Biochemist: A phenylalanine, with its broad, oily ring, sits on a helix at the site we are considering. The target is an HPt domain-containing protein from Bacteroidota.

Its sequence is: MTRITDLTFLKTFTGDNSDKMKKYMNMFIQHCPGQLDLMNNHLQSQNYDALRATAHALKPQITYMGIKQGEDLIKGIEHRAGNKEEVEKLPVLLNEFSDICRKAIEELRQEAS

The starting minibinder is: MSKFQEKLLEALEAGDYDKKIEILKKQVEVQAEGIKKYGLGSIAEMRKDIREDVLEVYKASEKKPEKLEQKIKLLEEVFDYLEELEELLKQ

Backbone model:
């Protein structure tokens, strides 16, 4: 079973303080689903500039939660939306990215309990 | 207590002033990098969080009365360092 998240950075950043770790994990749990919904709405509206902007804003959170499987996906979404290249691939990329994020959220909920 | 706080307490009880400062500076540097690189909070939040962590360490210390002046000096040095980092981050 391969972990989706790697909390090494967050542990260093928080000094491995349990309450601070839970704070940042819960912030991601609360924030990420809404961002995924926005990305889906932007894609369905063919608003590629907004999709790029949402993907760009979410990237730091994917990185500091150590979600490596999501990094290439979110970068691929940002690139294609920003350049309007291969836009027919965006629905599959966004579905894959959403699945990775949901698995990450489940891991974080277990870590925060 | 966090691992940062445990290291700080060990240095405090050993009377190792230079080690206490080293531990504090390293934590400030990591947190400041998180703010700059990932937007994780703010300098004001970092100052508050570090102050609270340090006060918890002082509460846990068995050397409370004899070390008050050293605790004040340590906090002042940490805040001086935070001022330097805040200026750097405002560029």
């Amino acid at each position: 079973m391969t972990r989706i998240t790697d909390l090494t950075f967050l542990k260093t950043f928080t000094g491995d303080n349990s309450d601070k770790m839970k704070k940042y994990m819960n912030m991601f749990i609360q924030h990420c689903p809404g961002q995924l919904d926005l990305m889906n709405n932007h894609l369905q509206s063919q608003n590629y500039d907004a999709l790029r902007a949402t993907a760009h804003a979410l990237k730091p959170q994917i990185t500091y939660m150590g979600i490596k499987q999501g990094e290439d996906l979110i970068k691929g979404i940002e690139h294609r939306a920003g350049n309007k290249e291969e836009v027919e691939k965006l629905p599959v990329l966004l579905n894959e990215f959403s699945d990775i994020c949901r698995k990450a959220i489940e891991e974080l909920r277990q870590e925060a309990s | 207590m966090s691992k940062f706080q445990e290291k700080l307490l060990e240095a405090l009880e050993a009377g190792d002033y230079d080690k206490k400062i080293e531990i504090l500076k390293k934590q400030v540097e990591v947190q400041a990098e998180g703010i700059k690189k990932y937007g994780l909070g703010s300098i004001a939040e970092m100052r508050k969080d570090i102050r609270e962590d340090v006060l918890e360490v002082y509460k846990a210390s068995e050397k409370k009365p004899e070390k008050l002046e050293q605790k004040i000096k340590l906090l002042e040095e940490v805040f001086d360092y935070l001022e330097e980092l805040e200026e750097l981050l405002k560029q």

What kind of evidence do we have?

Structural biologist: Every structure and binding outcome here is predicted by computation, not measured. Each mutant is compared with the baseline, the best design so far.

Biochemist: What happens with G34L and L40I in the binder?

Structural biologist: G34 lies in helix 2 and L40 in the following loop. The starting design has no reliable placement on the target, so their contacts are unknown. The mutant ranks worse. Its placement is also uncertain, leaving no structural explanation.

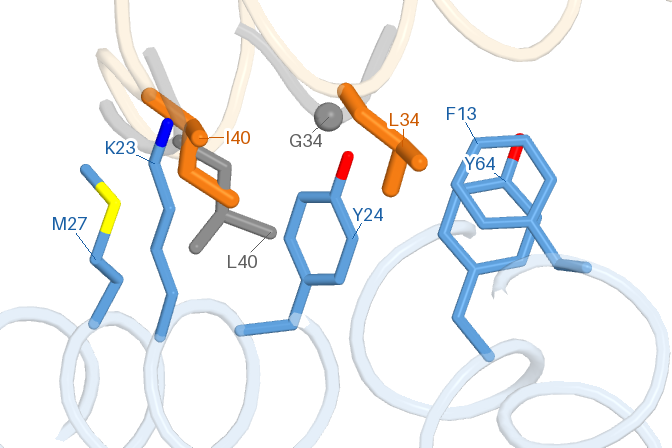
Overlay of G34L and L40I near target F13, K23, Y24, M27 and Y64, with old side chains gray, new ones orange and target residues blue. The close-ups each come from a single predicted structure, whose polar contacts are dashed; the description keeps to bonds found in a majority of the models.

Biochemist: And V30K with L40N?

Structural biologist: Two hydrophobic residues with unknown partners, in helix 2 and the loop, become polar. This is expected to hurt. No clear binding arrangement emerges to say why.

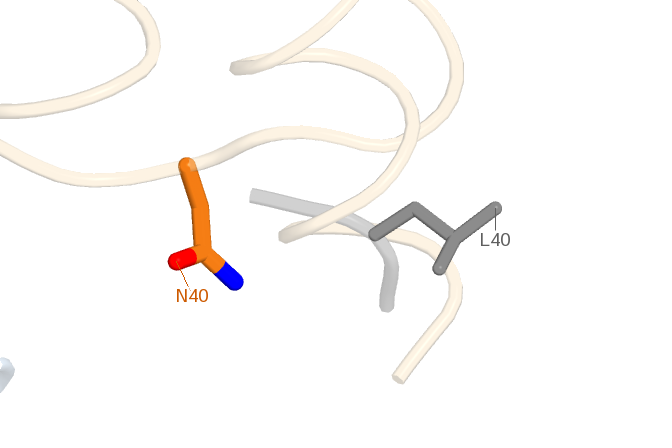
Overlay of L40N, with no target residue close enough to draw.

Biochemist: What about I35K with L40F?

Structural biologist: Helix 2 gains a charge and the loop a ring, again at positions without known contacts. It is a predicted loss, with the binder's position still unresolved.

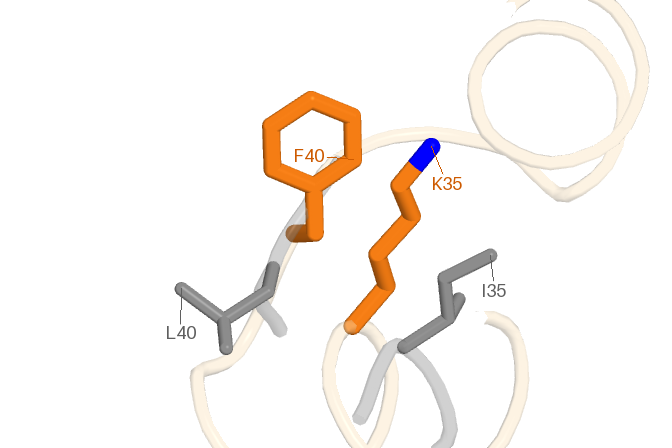
Overlay of I35K and L40F on the binder.

Biochemist: How do F4T and Y38L fare?

Structural biologist: They remove aromatic rings, whose partners are unknown, from helices 1 and 2. The pair is predicted to weaken binding, though the complex is too uncertain to interpret.

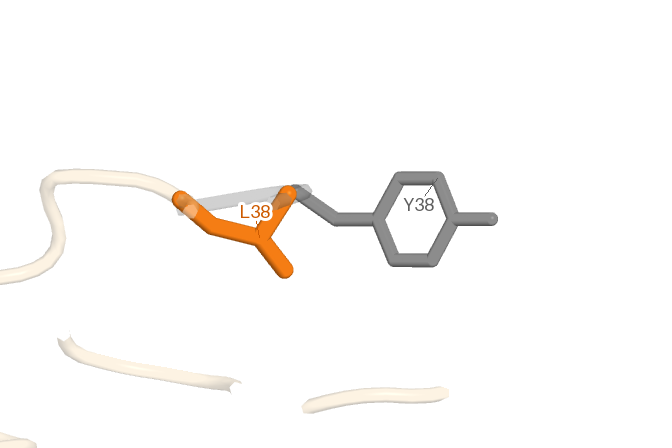
Overlay of Y38L on the binder.

Biochemist: And F4Y with D49Y?

Structural biologist: Tyrosines enter helices 1 and 3, replacing residues with no assignable contacts. The mutant ranks worse and offers no dependable structure. The starting design remains the baseline.

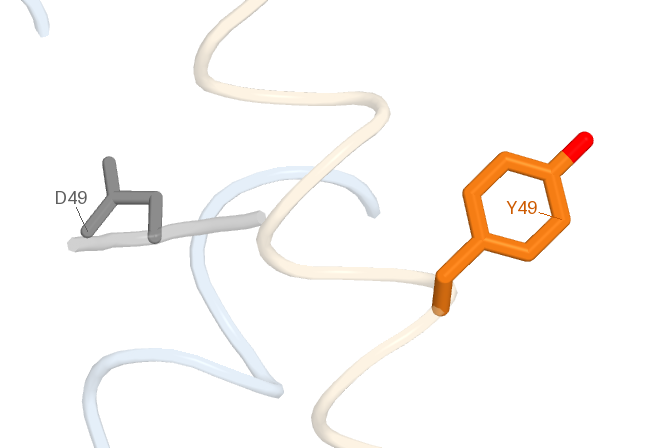
Overlay of D49Y on the binder.

Biochemist: What do F4H and Q27R do?

Structural biologist: They put histidine in helix 1 and arginine in helix 2, where the old contacts are unknown. This is a predicted gain and becomes the baseline. The binder now has a credible placement. H4 rests against target G15, and their backbones share a hydrogen bond. R27 hydrogen-bonds to the backbone of target F13 and touches T14, despite the nearby positive charge of target K20. Arginine's long reach and hydrogen-bond donors may help locate the binder, but neither substitution is tested alone.

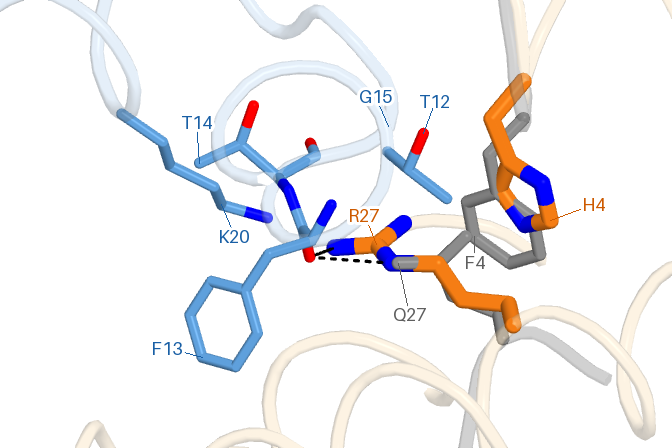
Q27R and F4H beside target T12, F13, T14, G15 and K20.

Biochemist: From there, what about H4Y and L40I?

Structural biologist: H4 has those contacts with target G15, while L40 nestles against target F13, Y24 and Y64. The pair is predicted to strengthen binding, and both carry forward. Y4 touches G15 without the backbone bond, I40 keeps the same aromatic partners, and binder K3 loses its packing and salt bridge with target D16. A larger ring or differently branched hydrocarbon may fit better, although the contacts alone do not explain the gain.

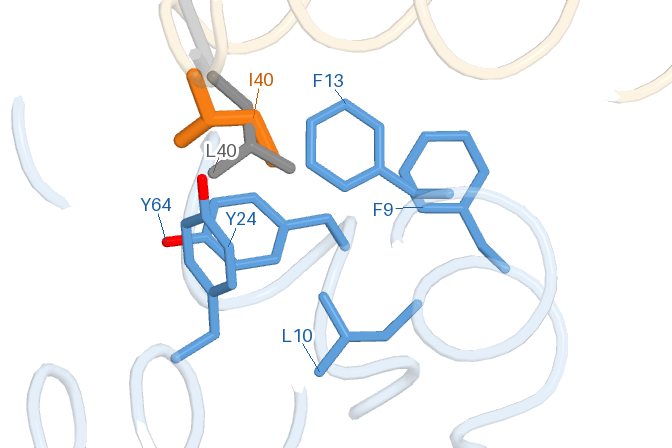
L40I among target F9, L10, F13, Y24 and Y64.

Biochemist: How about R27H with I40V?

Structural biologist: In this baseline, R27 hydrogen-bonds to the backbones of target F13 and T14 and touches G15, while I40 meets the aromatic cluster. The mutant ranks far worse and can no longer be placed reliably. Both side chains are shorter, so either may fail to reach its partners.

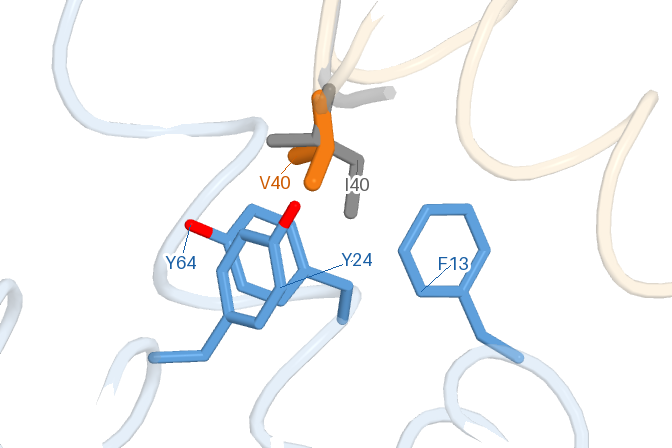
Overlay of I40V near target F13, Y24 and Y64.

Biochemist: And Y4L with I40S?

Structural biologist: Y4 lies against target G15, and I40 against target F13, Y24 and Y64. The predicted loss is large, with no trustworthy arrangement left. Small, polar serine is probably a poor partner for those rings, though losing the tyrosine may also matter.

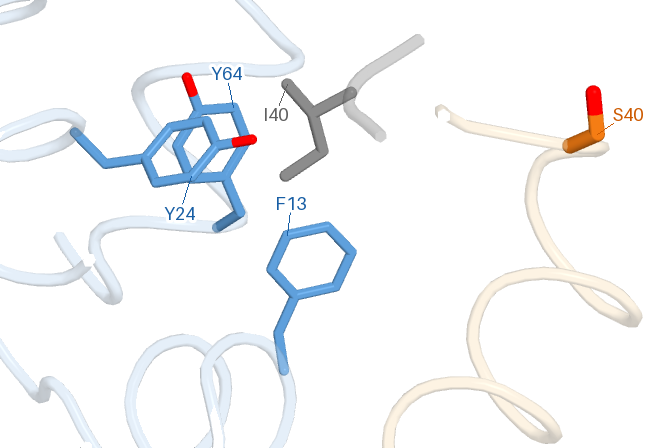
Overlay of I40S near target F13, Y24 and Y64.

Biochemist: What about Y4G and I40L?

Structural biologist: The same contacts, with target G15 and the aromatic cluster, are involved. This pair is expected to hurt. L40 retains the aromatic partners, G4 forms a backbone hydrogen bond with target G15, and binder S2 and K3 gain contact with target N17 and D16, respectively. Those additions apparently do not make up for losing tyrosine, isoleucine or both.

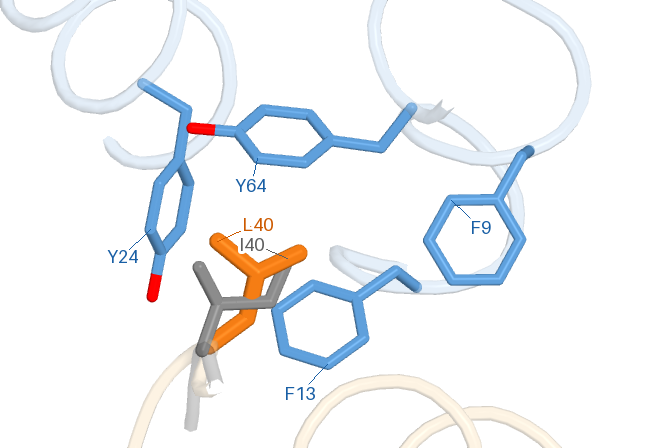
I40L beside target F9, F13, Y24 and Y64.

Biochemist: What happens with E33V and E45H?

Structural biologist: E33 in helix 2 leans on target F9, while E45 in helix 3 has no consistent partner. The mutant is predicted to weaken binding greatly, and its placement becomes uncertain. Removing negative charges might be unfavorable at a site bearing lysines, but the existing contacts do not establish that.

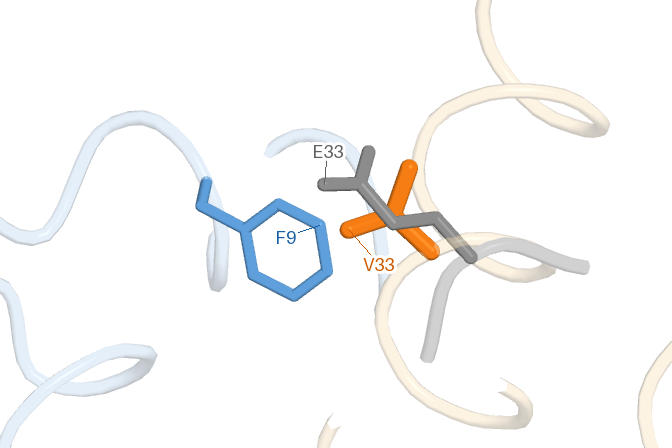
Overlay of E33V beside target F9.

Biochemist: And R27I with V30L?

Structural biologist: R27 bonds to the target backbone, and V30 fits against target F9, T12 and F13. This ranks far worse, without a dependable complex. Isoleucine's side chain cannot make arginine's hydrogen bonds, and leucine may crowd the space valine occupies. Either could be responsible.

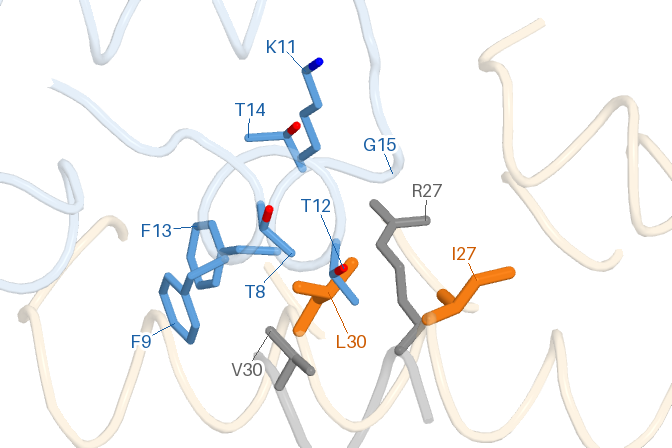
Overlay of R27I and V30L near target F9, T12, F13, T14 and G15.

Biochemist: How do R27L and E45W fare?

Structural biologist: R27 reaches the backbones of target F13 and T14, whereas E45 has no regular contact. Together the substitutions are expected to hurt badly. The binder's position is unresolved, perhaps because those hydrogen bonds go, or because a bulky ring replaces an acid.

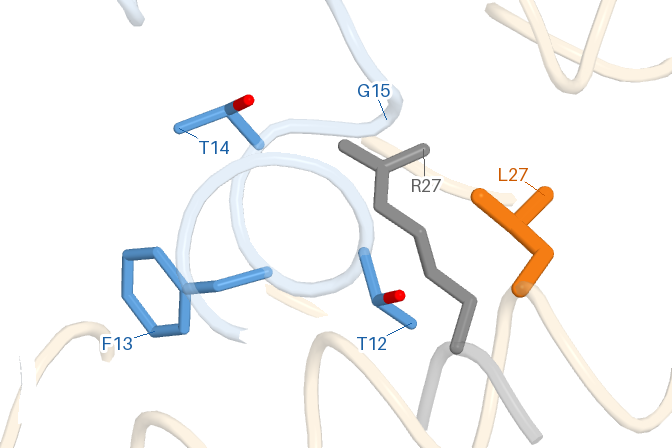
Overlay of R27L near target T12, F13, T14 and G15.

Biochemist: What about R27A with Y38V?

Structural biologist: Besides the arginine's backbone bonds, this involves Y38, whose side chain spans target F9, P60, T63 and Y64. It is a large predicted loss, with no clear placement. Valine probably cannot cover that broad patch, but its effect cannot be separated from losing arginine.

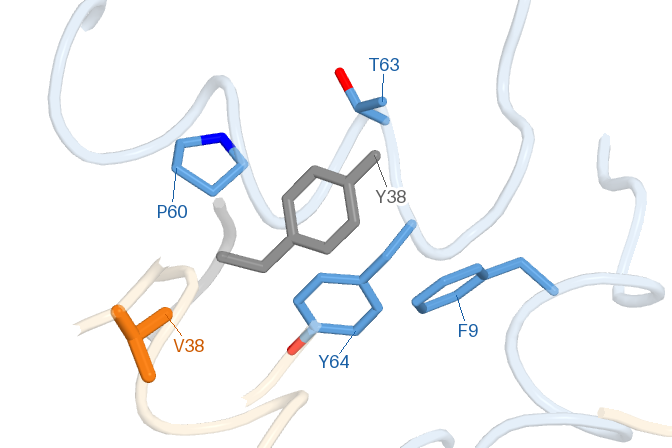
Overlay of Y38V near target F9, P60, T63 and Y64.

Biochemist: And K37Y with E45D?

Structural biologist: Neither K37 in helix 2 nor E45 touches the target consistently. The mutant ranks far worse and lacks a reliable binding arrangement. The contacts do not explain this.

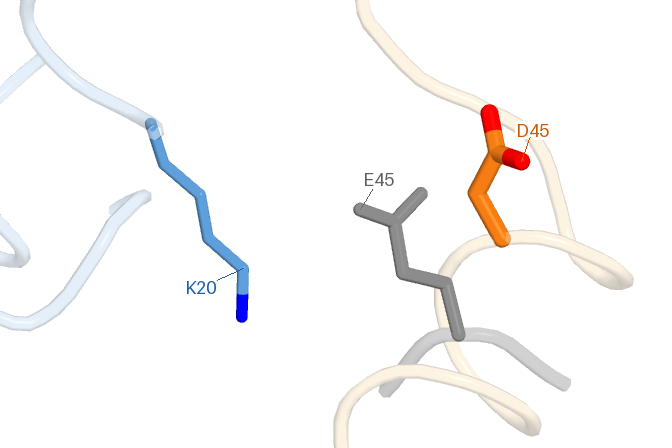
E45D near target K20.

Biochemist: What do V30S and G41A do?

Structural biologist: V30 meets target F9, T12 and F13, while G41 in the binder loop only grazes target F13 and Y24. Binding is predicted to weaken sharply, and the placement is uncertain. Serine may give up hydrophobic packing, or alanine may strain a turn that needs glycine's flexibility. The baseline still carries Y4, R27 and I40.

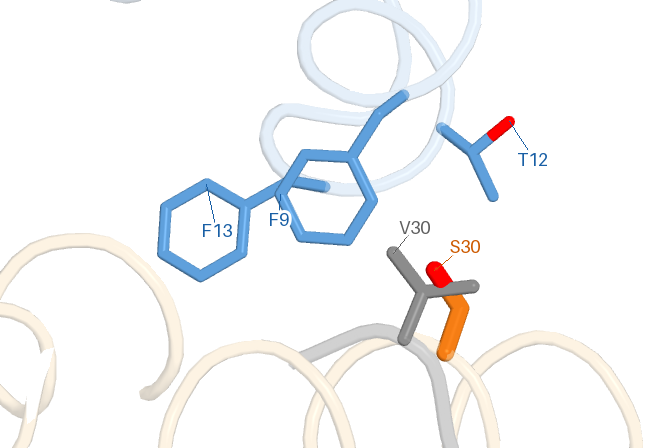
Overlay of V30S near target F9, T12 and F13.

Biochemist: How about L75E?

Structural biologist: L75 lies in helix 4, with no persistent target contact. The substitution brings a large predicted gain and joins the baseline. E75 has no steady partner on the target either, but the interface shifts. Binder S2 trades its hydrogen bond to target G15 for contact with N17. Binder K3 gains a backbone-to-backbone bond with G15, and Y4 bonds to the backbone of target T12. R27 loses its bond to target T14 and its contact with G15. The effect is presumably indirect, perhaps through helix packing or overall charge.

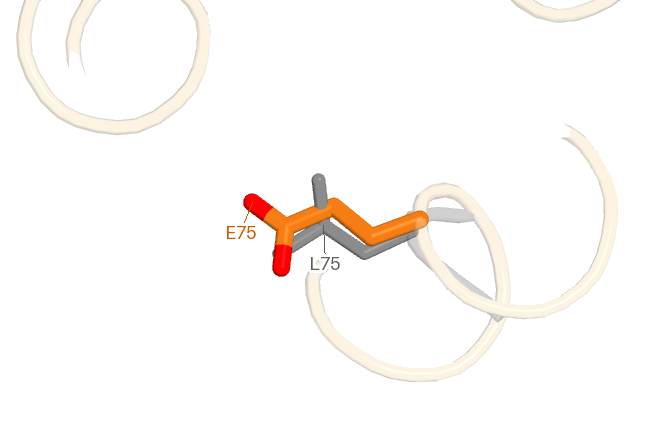
Overlay of L75E, with no target residue close enough to draw.

Biochemist: And K3A?

Structural biologist: K3 in helix 1 touches target G15, with a hydrogen bond between their backbones. The mutant ranks about the same, so the baseline keeps lysine. A3 preserves both interactions, suggesting that this position works mainly through its backbone.

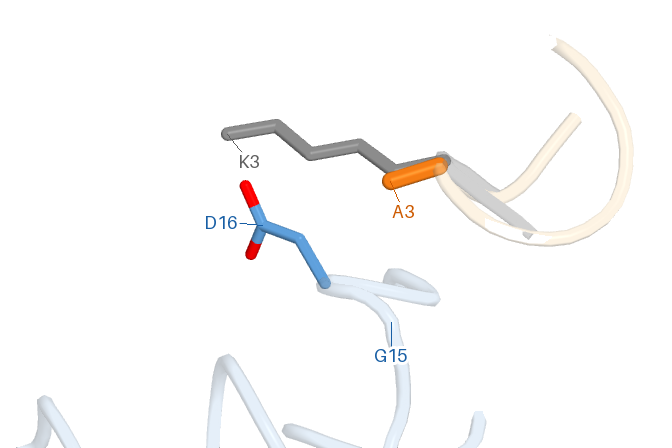
K3A beside target G15 and D16.

Biochemist: What happens with I35L?

Structural biologist: I35 in helix 2 presses against target F13. The substitution is expected to hurt and is not kept. L35 has no stable target contact, and binder Q31 loses its hydrogen bond to the F13 backbone. Binder E45 exchanges its salt bridge with target K20 for a hydrogen bond to target Y24, while binder E52 pairs with K20. Since leucine and isoleucine are isomers, the likely issue is shape: branching near the backbone seems to suit the fit against F13.

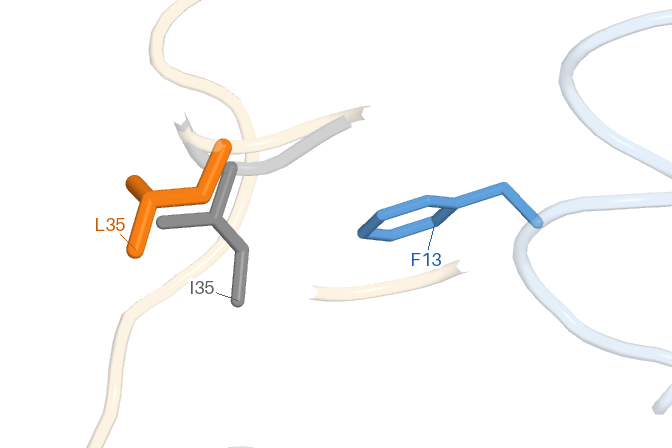
I35L beside target F13.

Biochemist: Which design is best overall?

Structural biologist: The one carrying F4Y, Q27R, L40I and L75E. It ranks far better than the start, and its interface is predicted with confidence.

Its sequence is: MSKYQEKLLEALEAGDYDKKIEILKKRVEVQAEGIKKYGIGSIAEMRKDIREDVLEVYKASEKKPEKLEQKIKLEEEVFDYLEELEELLKQ

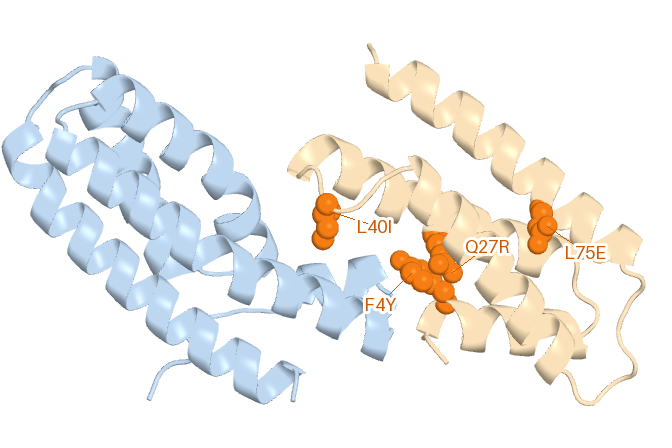
The whole final complex, with the target pale blue, the binder pale orange and side chains that differ from the start as orange spheres.

Biochemist: So what does this target want from a binder?

Structural biologist: The predictions favor closely fitted hydrophobic side chains around target F13. Binder I35 meets that residue, I40 joins it to target Y24 and Y64, and the broad ring of Y38 covers target F9, P60, T63 and Y64. Compact V30 rests on target T12.

Around that core, they favor hydrogen bonds to the target backbone, from binder Q31 to F13, Y4 to T12, and the main chain at position 3 to G15, where lysine and alanine serve about equally. Acids complement the target's lysines: binder E45 pairs with K20 and K23, and D49 with K20. Glutamate is also favored over leucine at binder position 75, despite making no steady contact. R27 is not among the final contacts either, but every earlier mutant replacing it ranks far worse.

The predictions argue against leucine at 35 and, more tentatively, against shrinking I40 or Y38, or replacing V30, G41 or E45. Those latter warnings, like the case for R27, come from paired substitutions, so each position's share remains uncertain.